Student: A tryptophan, with a second one a helical turn away, stands out in this site on YoaF, an uncharacterized protein from Escherichia coli O6:H1.

The target sequence is: MKIISFVLPCLLVLAGCSTPSQPEAPKPPQIGMANPASVYCQQKGGTLIPVQTAQGVSNNCKLPGGETIDEWALWRRDHPAGEK

The starting 86-residue minibinder is: SMEMRLIEAMIRIAKRIIRILERRGEDTDEYTGLIYLIRNGLFLYARAHIRQLIREARRKGDEEILKLLEEAHRNVEELLSIMANQ

How do they meet?

Tutor: That tryptophan is W75. The binder's second helix lies against it and target P36, V39, Y40, W72 and R76, while the third helix reaches a target loop. Every structure and binding verdict here comes from computation, not measurement.

Student: Binder K15 has no steady target contact, and T32 hydrogen-bonds to target W75. How would you describe the impact of K15R with T32S?

Tutor: Positive, the prediction says, so this candidate becomes the parent, the design that further substitutions build on. R15 and S32 hydrogen-bond to the backbone of target K84 and E83 respectively, and binder I35, Y36 and R39 also engage that tail. Securing the tail probably helps, though neither substitution is tested alone.

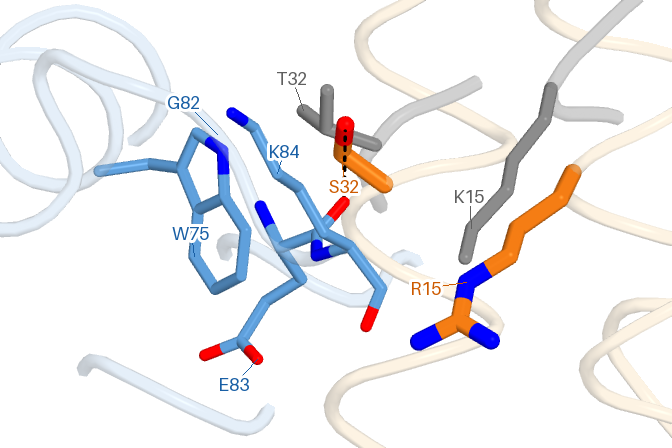
T32S and K15R, with old side chains gray, new ones orange, and target W75, E83 and K84 blue. In every panel, a dashed line is a polar contact in that particular model; the text counts only contacts that most of the models share.

Student: Binder D29 touches target W72 and forms a salt bridge with R76, while G33 grazes target P36 and W75. Should D29W with G33L be adopted or avoided?

Tutor: Avoided, as predicted binding drops sharply. No reliable pose emerges. Losing the charge pair or crowding the glycine's space could be responsible.

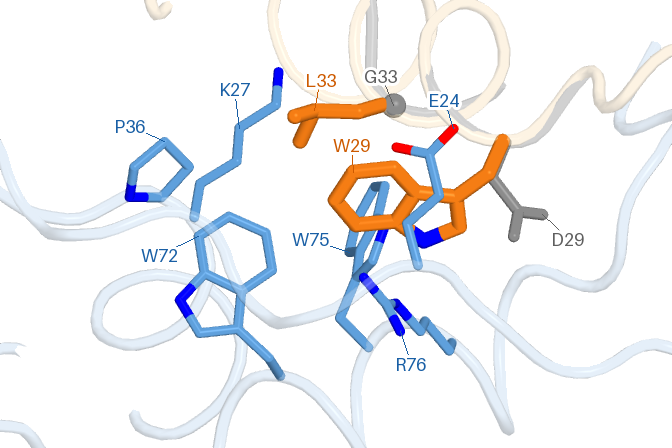
D29W and G33L, with the old binder laid onto the new pose, and target P36, W72, W75 and R76.

Student: Binder Y36 rests against target Y40, W75 and E83, and R39 hydrogen-bonds to the target's K84 backbone. What's the outcome of Y36D with R39E?

Tutor: A large predicted reduction, with no dependable placement. The ring is gone, and two new acids may repel target E83.

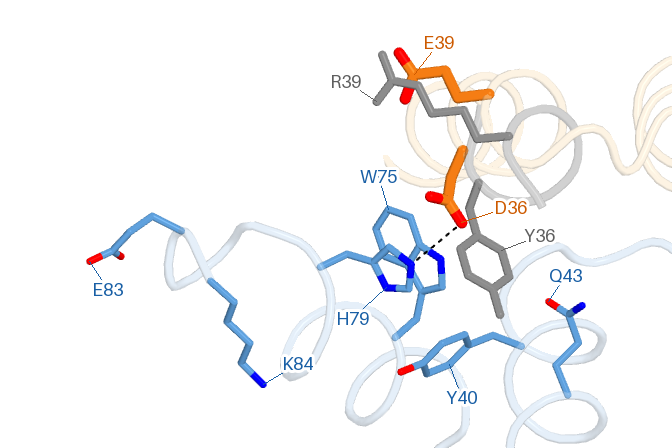
Y36D and R39E, with target Y40, W75, E83 and K84.

Student: Beside that same binder tyrosine, L37 contacts target P36 and V39. Is modelled binding preserved with Y36I and L37I?

Tutor: No, it's greatly reduced, and the pose is uncertain. Both new residues are hydrophobic, which suggests that shape matters too.

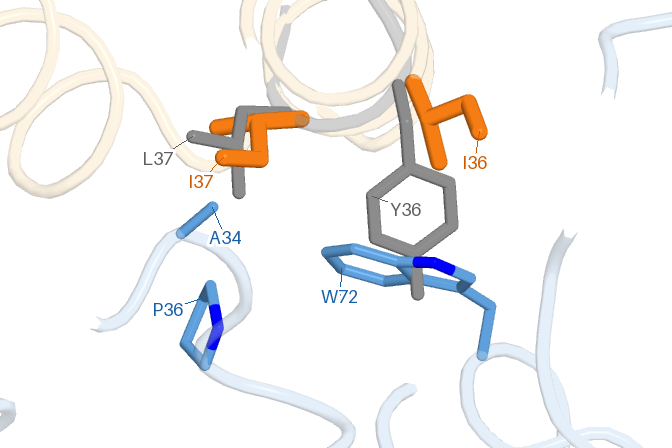
Y36I and L37I, with the old binder overlaid on the new pose, and target A34, P36 and W72.

Student: Binder S32, I35, Y36 and R39 all touch the target's tail. Does a candidate with S32K, I35R, Y36V and R39M retain less predicted affinity than the parent, or more?

Tutor: Far less, without a convincing pose. Disturbed tail contacts and the missing ring are both plausible causes.

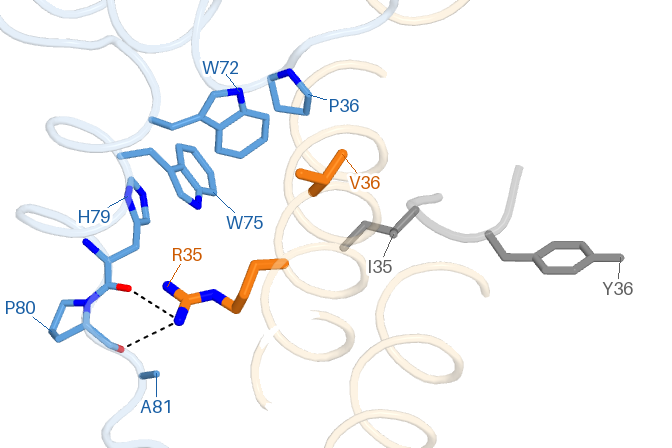
Y36V and I35R, with the old binder overlaid on the new pose, and target W72, W75 and H79.

Student: Binder E30 touches target W72, and Y45 meets target K27, P29 and V39. S32 still holds the tail, and G33 skims target P36 and W75. What's the impact of E30G, S32E, G33A and Y45F?

Tutor: Strongly negative in the prediction, with no trustworthy pose. Glycine may loosen the second helix, and glutamate may repel target E83, but the effects can't be separated.

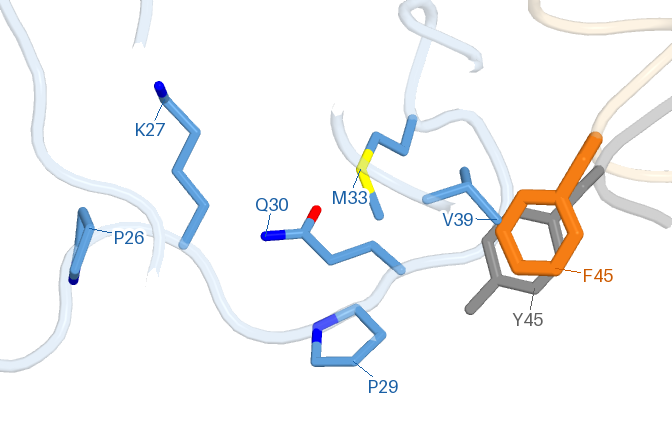
Y45F, with target K27, P29 and V39.

Student: Binder I35 lies against target E83 and K84. Should I35E be adopted or avoided?

Tutor: Avoided, since computed binding drops. E35 makes no steady contact, and binder R15 and R39 lose their hydrogen bonds to target K84, which pairs with binder E22 instead. The acid probably dislodges the tail from a nonpolar resting place.

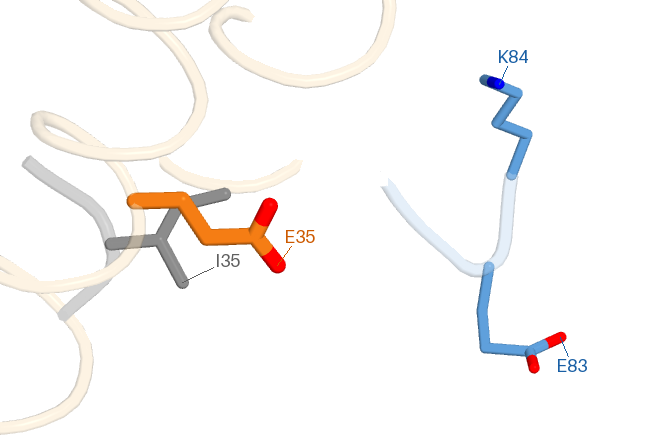
I35E, with target E83 and K84.

Student: What's the outcome of E30Q alone, where the binder touches target W72?

Tutor: No meaningful predicted shift, so the parent stays. Glutamine touches W72 too, suggesting that the charge is dispensable.

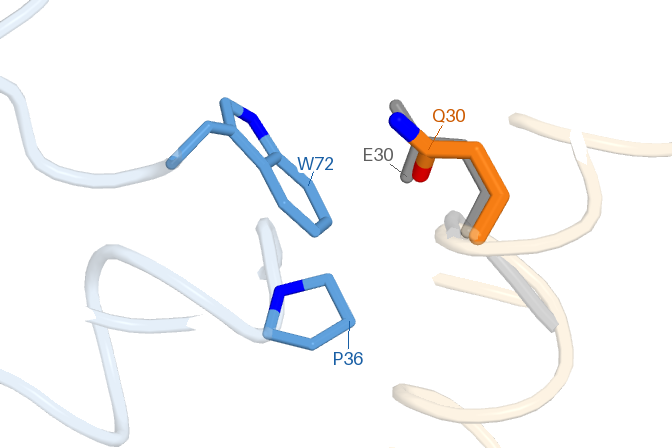
E30Q, with target P36 and W72.

Student: Binder R15 holds target K84, and H49 sits against target A34 and P36. Is modelled binding preserved with R15Q and H49M?

Tutor: No, it falls steeply, leaving no credible pose. Glutamine may not reach the tail, or methionine may fit worse than the flat histidine ring.

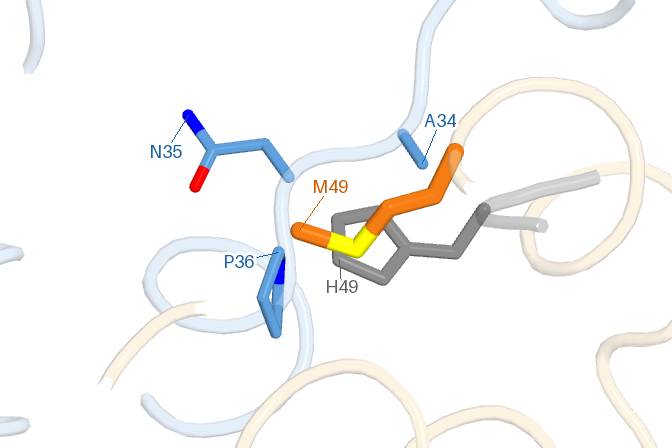
H49M, with target A34, N35 and P36.

Student: Binder Y36 contacts target Y40, W75 and E83. Does Y36W retain less predicted affinity than the parent, or more?

Tutor: It holds more, and becomes the parent. W36 keeps those partners and adds target V39 and Q43. Its larger ring system probably covers the surface between the target's helices more fully.

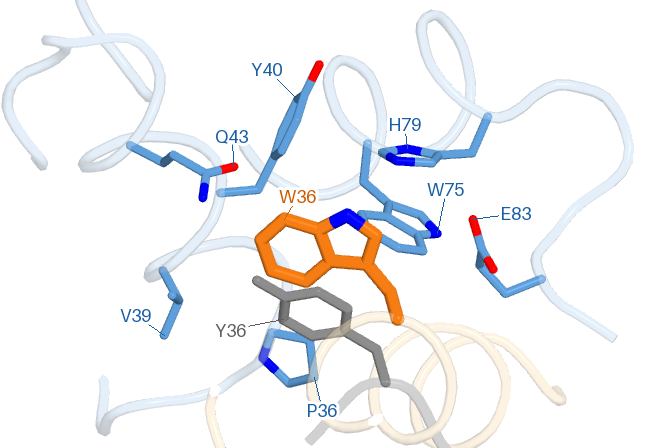
Y36W, with target V39, Y40, Q43, W75 and E83.

Student: Binder W36 now covers that patch, while S81, in the fourth helix, has no steady contact. How would you describe the impact of W36Y with S81E?

Tutor: Negative, by prediction. Tyrosine hydrogen-bonds to target Q43 but loses V39, and binder E81 finds no partner. The smaller ring is the likelier cause, given the previous candidate.

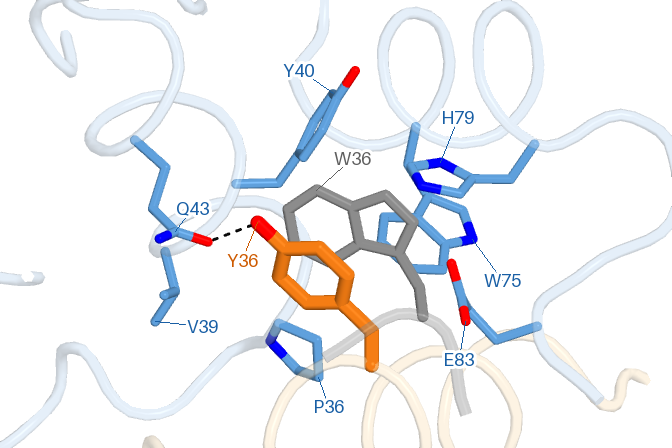
W36Y, with target V39, Y40, Q43 and W75.

Student: Binder D29 touches target W72 and pairs with R76, and I35 supports the tail. Should D29M with I35N be adopted or avoided?

Tutor: Avoided, because expected binding drops greatly. M29 touches target W72, W75 and R76 but cannot form the salt bridge. N35 still meets the tail, yet binder S32 loses its hydrogen bond there. Either loss could matter.

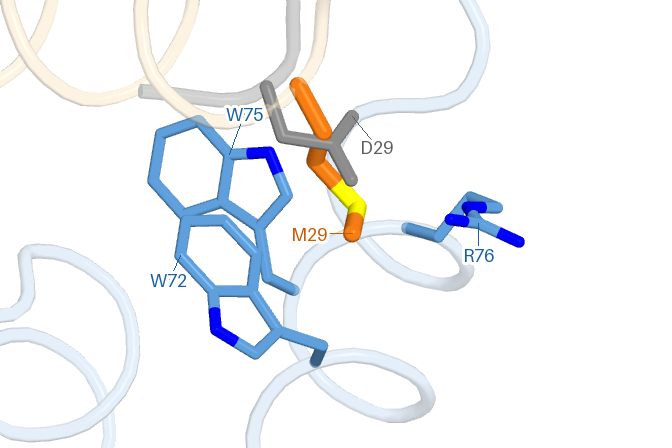
D29M, with target W72, W75 and R76.

Student: In this parent, binder E30 only brushes target P36 and W72. What's the outcome of E30Q here?

Tutor: No real change in predicted binding, and it isn't kept. The glutamine rests on target W72, and again seems interchangeable with glutamate.

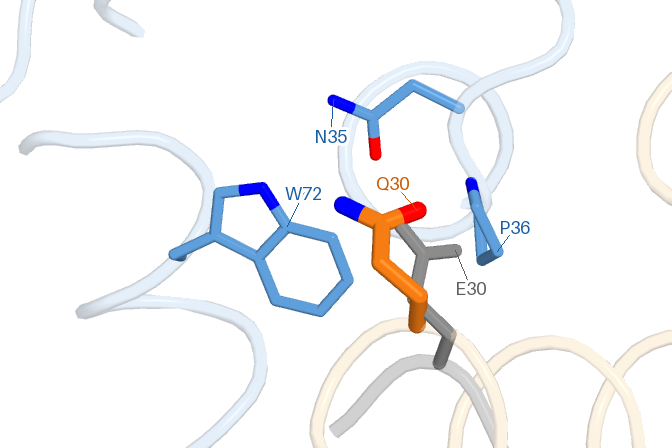
E30Q, with target N35, P36 and W72.

Student: Binder W36 spans the patch around target Y40 and W75, while L44 lacks a steady partner. Is modelled binding preserved with W36Y and L44N?

Tutor: It's probably reduced, so the parent stands. Y36 lacks tryptophan's contacts with target V39 and Q43, and binder N44 adds none. Reduced coverage is again a plausible explanation.

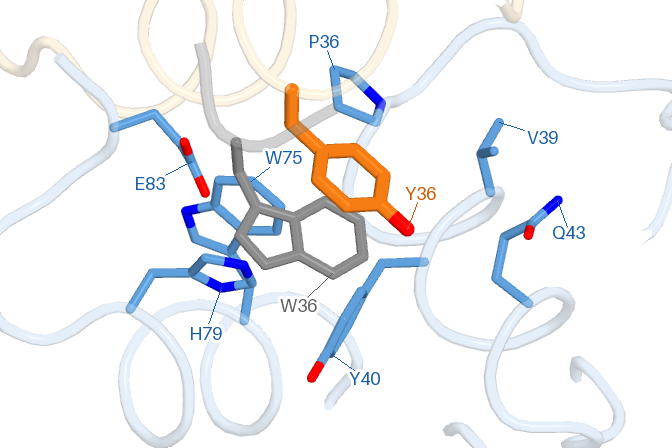
W36Y, with target V39, Y40, Q43 and W75.

Student: Does L44E alone, at that unengaged binder position, retain less predicted affinity than the parent, or more?

Tutor: About the same, and it isn't carried forward. E44 has no steady contact either, which may explain the indifference.

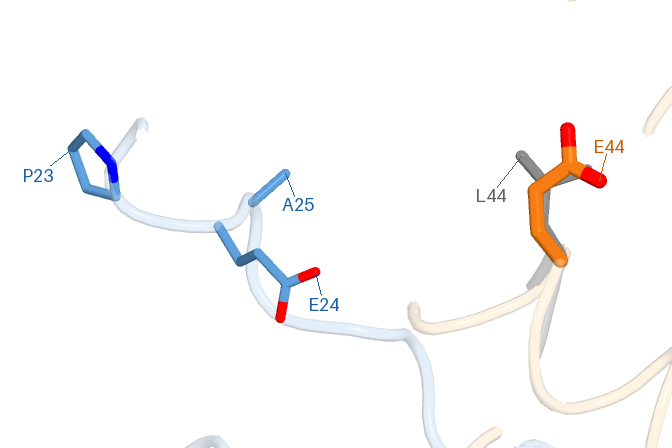
L44E, with target P23, E24 and A25.

Student: Binder E3 and L44 lack steady contacts, E30 brushes target P36 and W72, and Y45 leans on target V39. What's the impact of E3P, E30Q, L44E and Y45N together?

Tutor: Positive in the prediction, and all four pass into the new parent. N45 hydrogen-bonds to the backbone of target Q30 and M33, while binder E44 meets target I31 and binder A48 meets target G32. The binder's own Q30 touches target W72, and P3 has no steady contact. A small amide at 45 may let the loop settle closer. E30Q and L44E are each neutral alone, which points toward Y45N, but E3P or a combined effect can't be excluded.

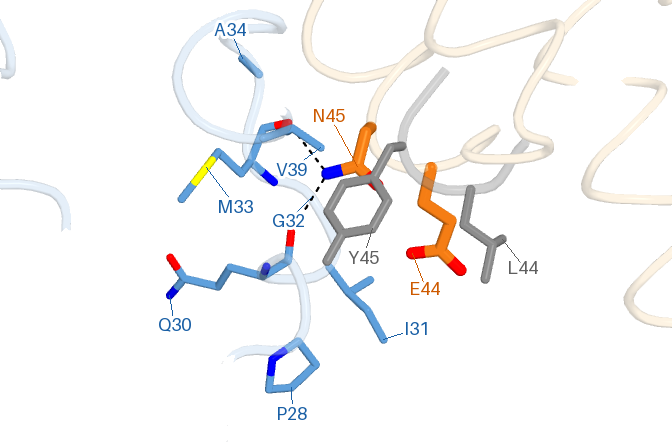
Y45N and L44E, with target Q30, I31, G32, M33 and V39.

Student: Binder M2, in the first helix, has no steady target contact. Should M2E be adopted or avoided?

Tutor: It's predicted to be neutral, so the parent is unchanged. E2 is also away from the target, presumably too far to matter much.

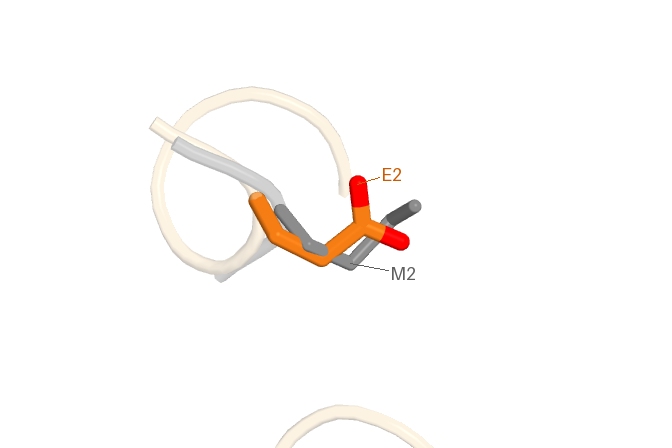
M2E, with no target residue close enough to be drawn.

Student: Which design comes out best overall?

Tutor: The one carrying E3P, K15R, E30Q, T32S, Y36W, L44E and Y45N. Its predicted binding is far better than the starting design's, although confidence in the interface is moderate.

Its sequence is: SMPMRLIEAMIRIARRIIRILERRGEDTDQYSGLIWLIRNGLFENARAHIRQLIREARRKGDEEILKLLEEAHRNVEELLSIMANQ

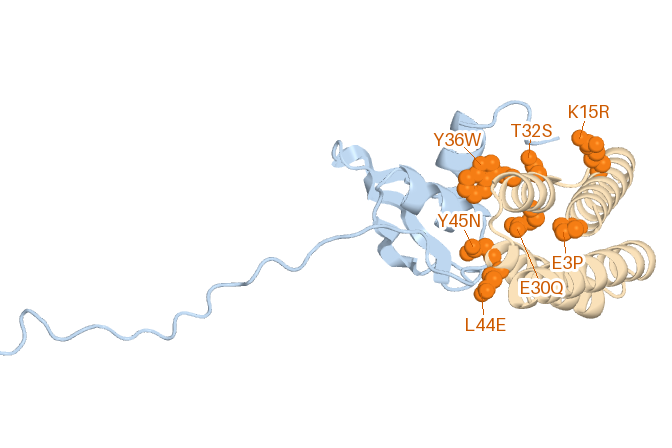
The final complex, with the target pale blue, the binder pale orange, and side chains that differ from the start as orange spheres.

Student: So what does this target want from a binder?

Tutor: The predictions favor a broad aromatic side chain at binder position 36, tryptophan over tyrosine, covering target V39, Y40, Q43 and W75. They also favor nonpolar isoleucine over glutamate at 35, against the target's tail. Single substitutions support both preferences.

The rest comes from combined changes and is less certain. The favored binder holds the backbone of target E83 and K84 with arginines at 15 and 39 and a small serine at 32. It offers target R76 an acid at 29, sets L37 and H49 against target P36, and keeps glycine at 33. A short amide at 45 hydrogen-bonds to the target's loop at Q30 and M33. Binder positions 2, 30 and 44 tolerate the single substitutions tried there.

The predictions argue against shrinking the ring at 36, placing acids against the target's tail, and trading the salt bridge at 29 for hydrophobic bulk.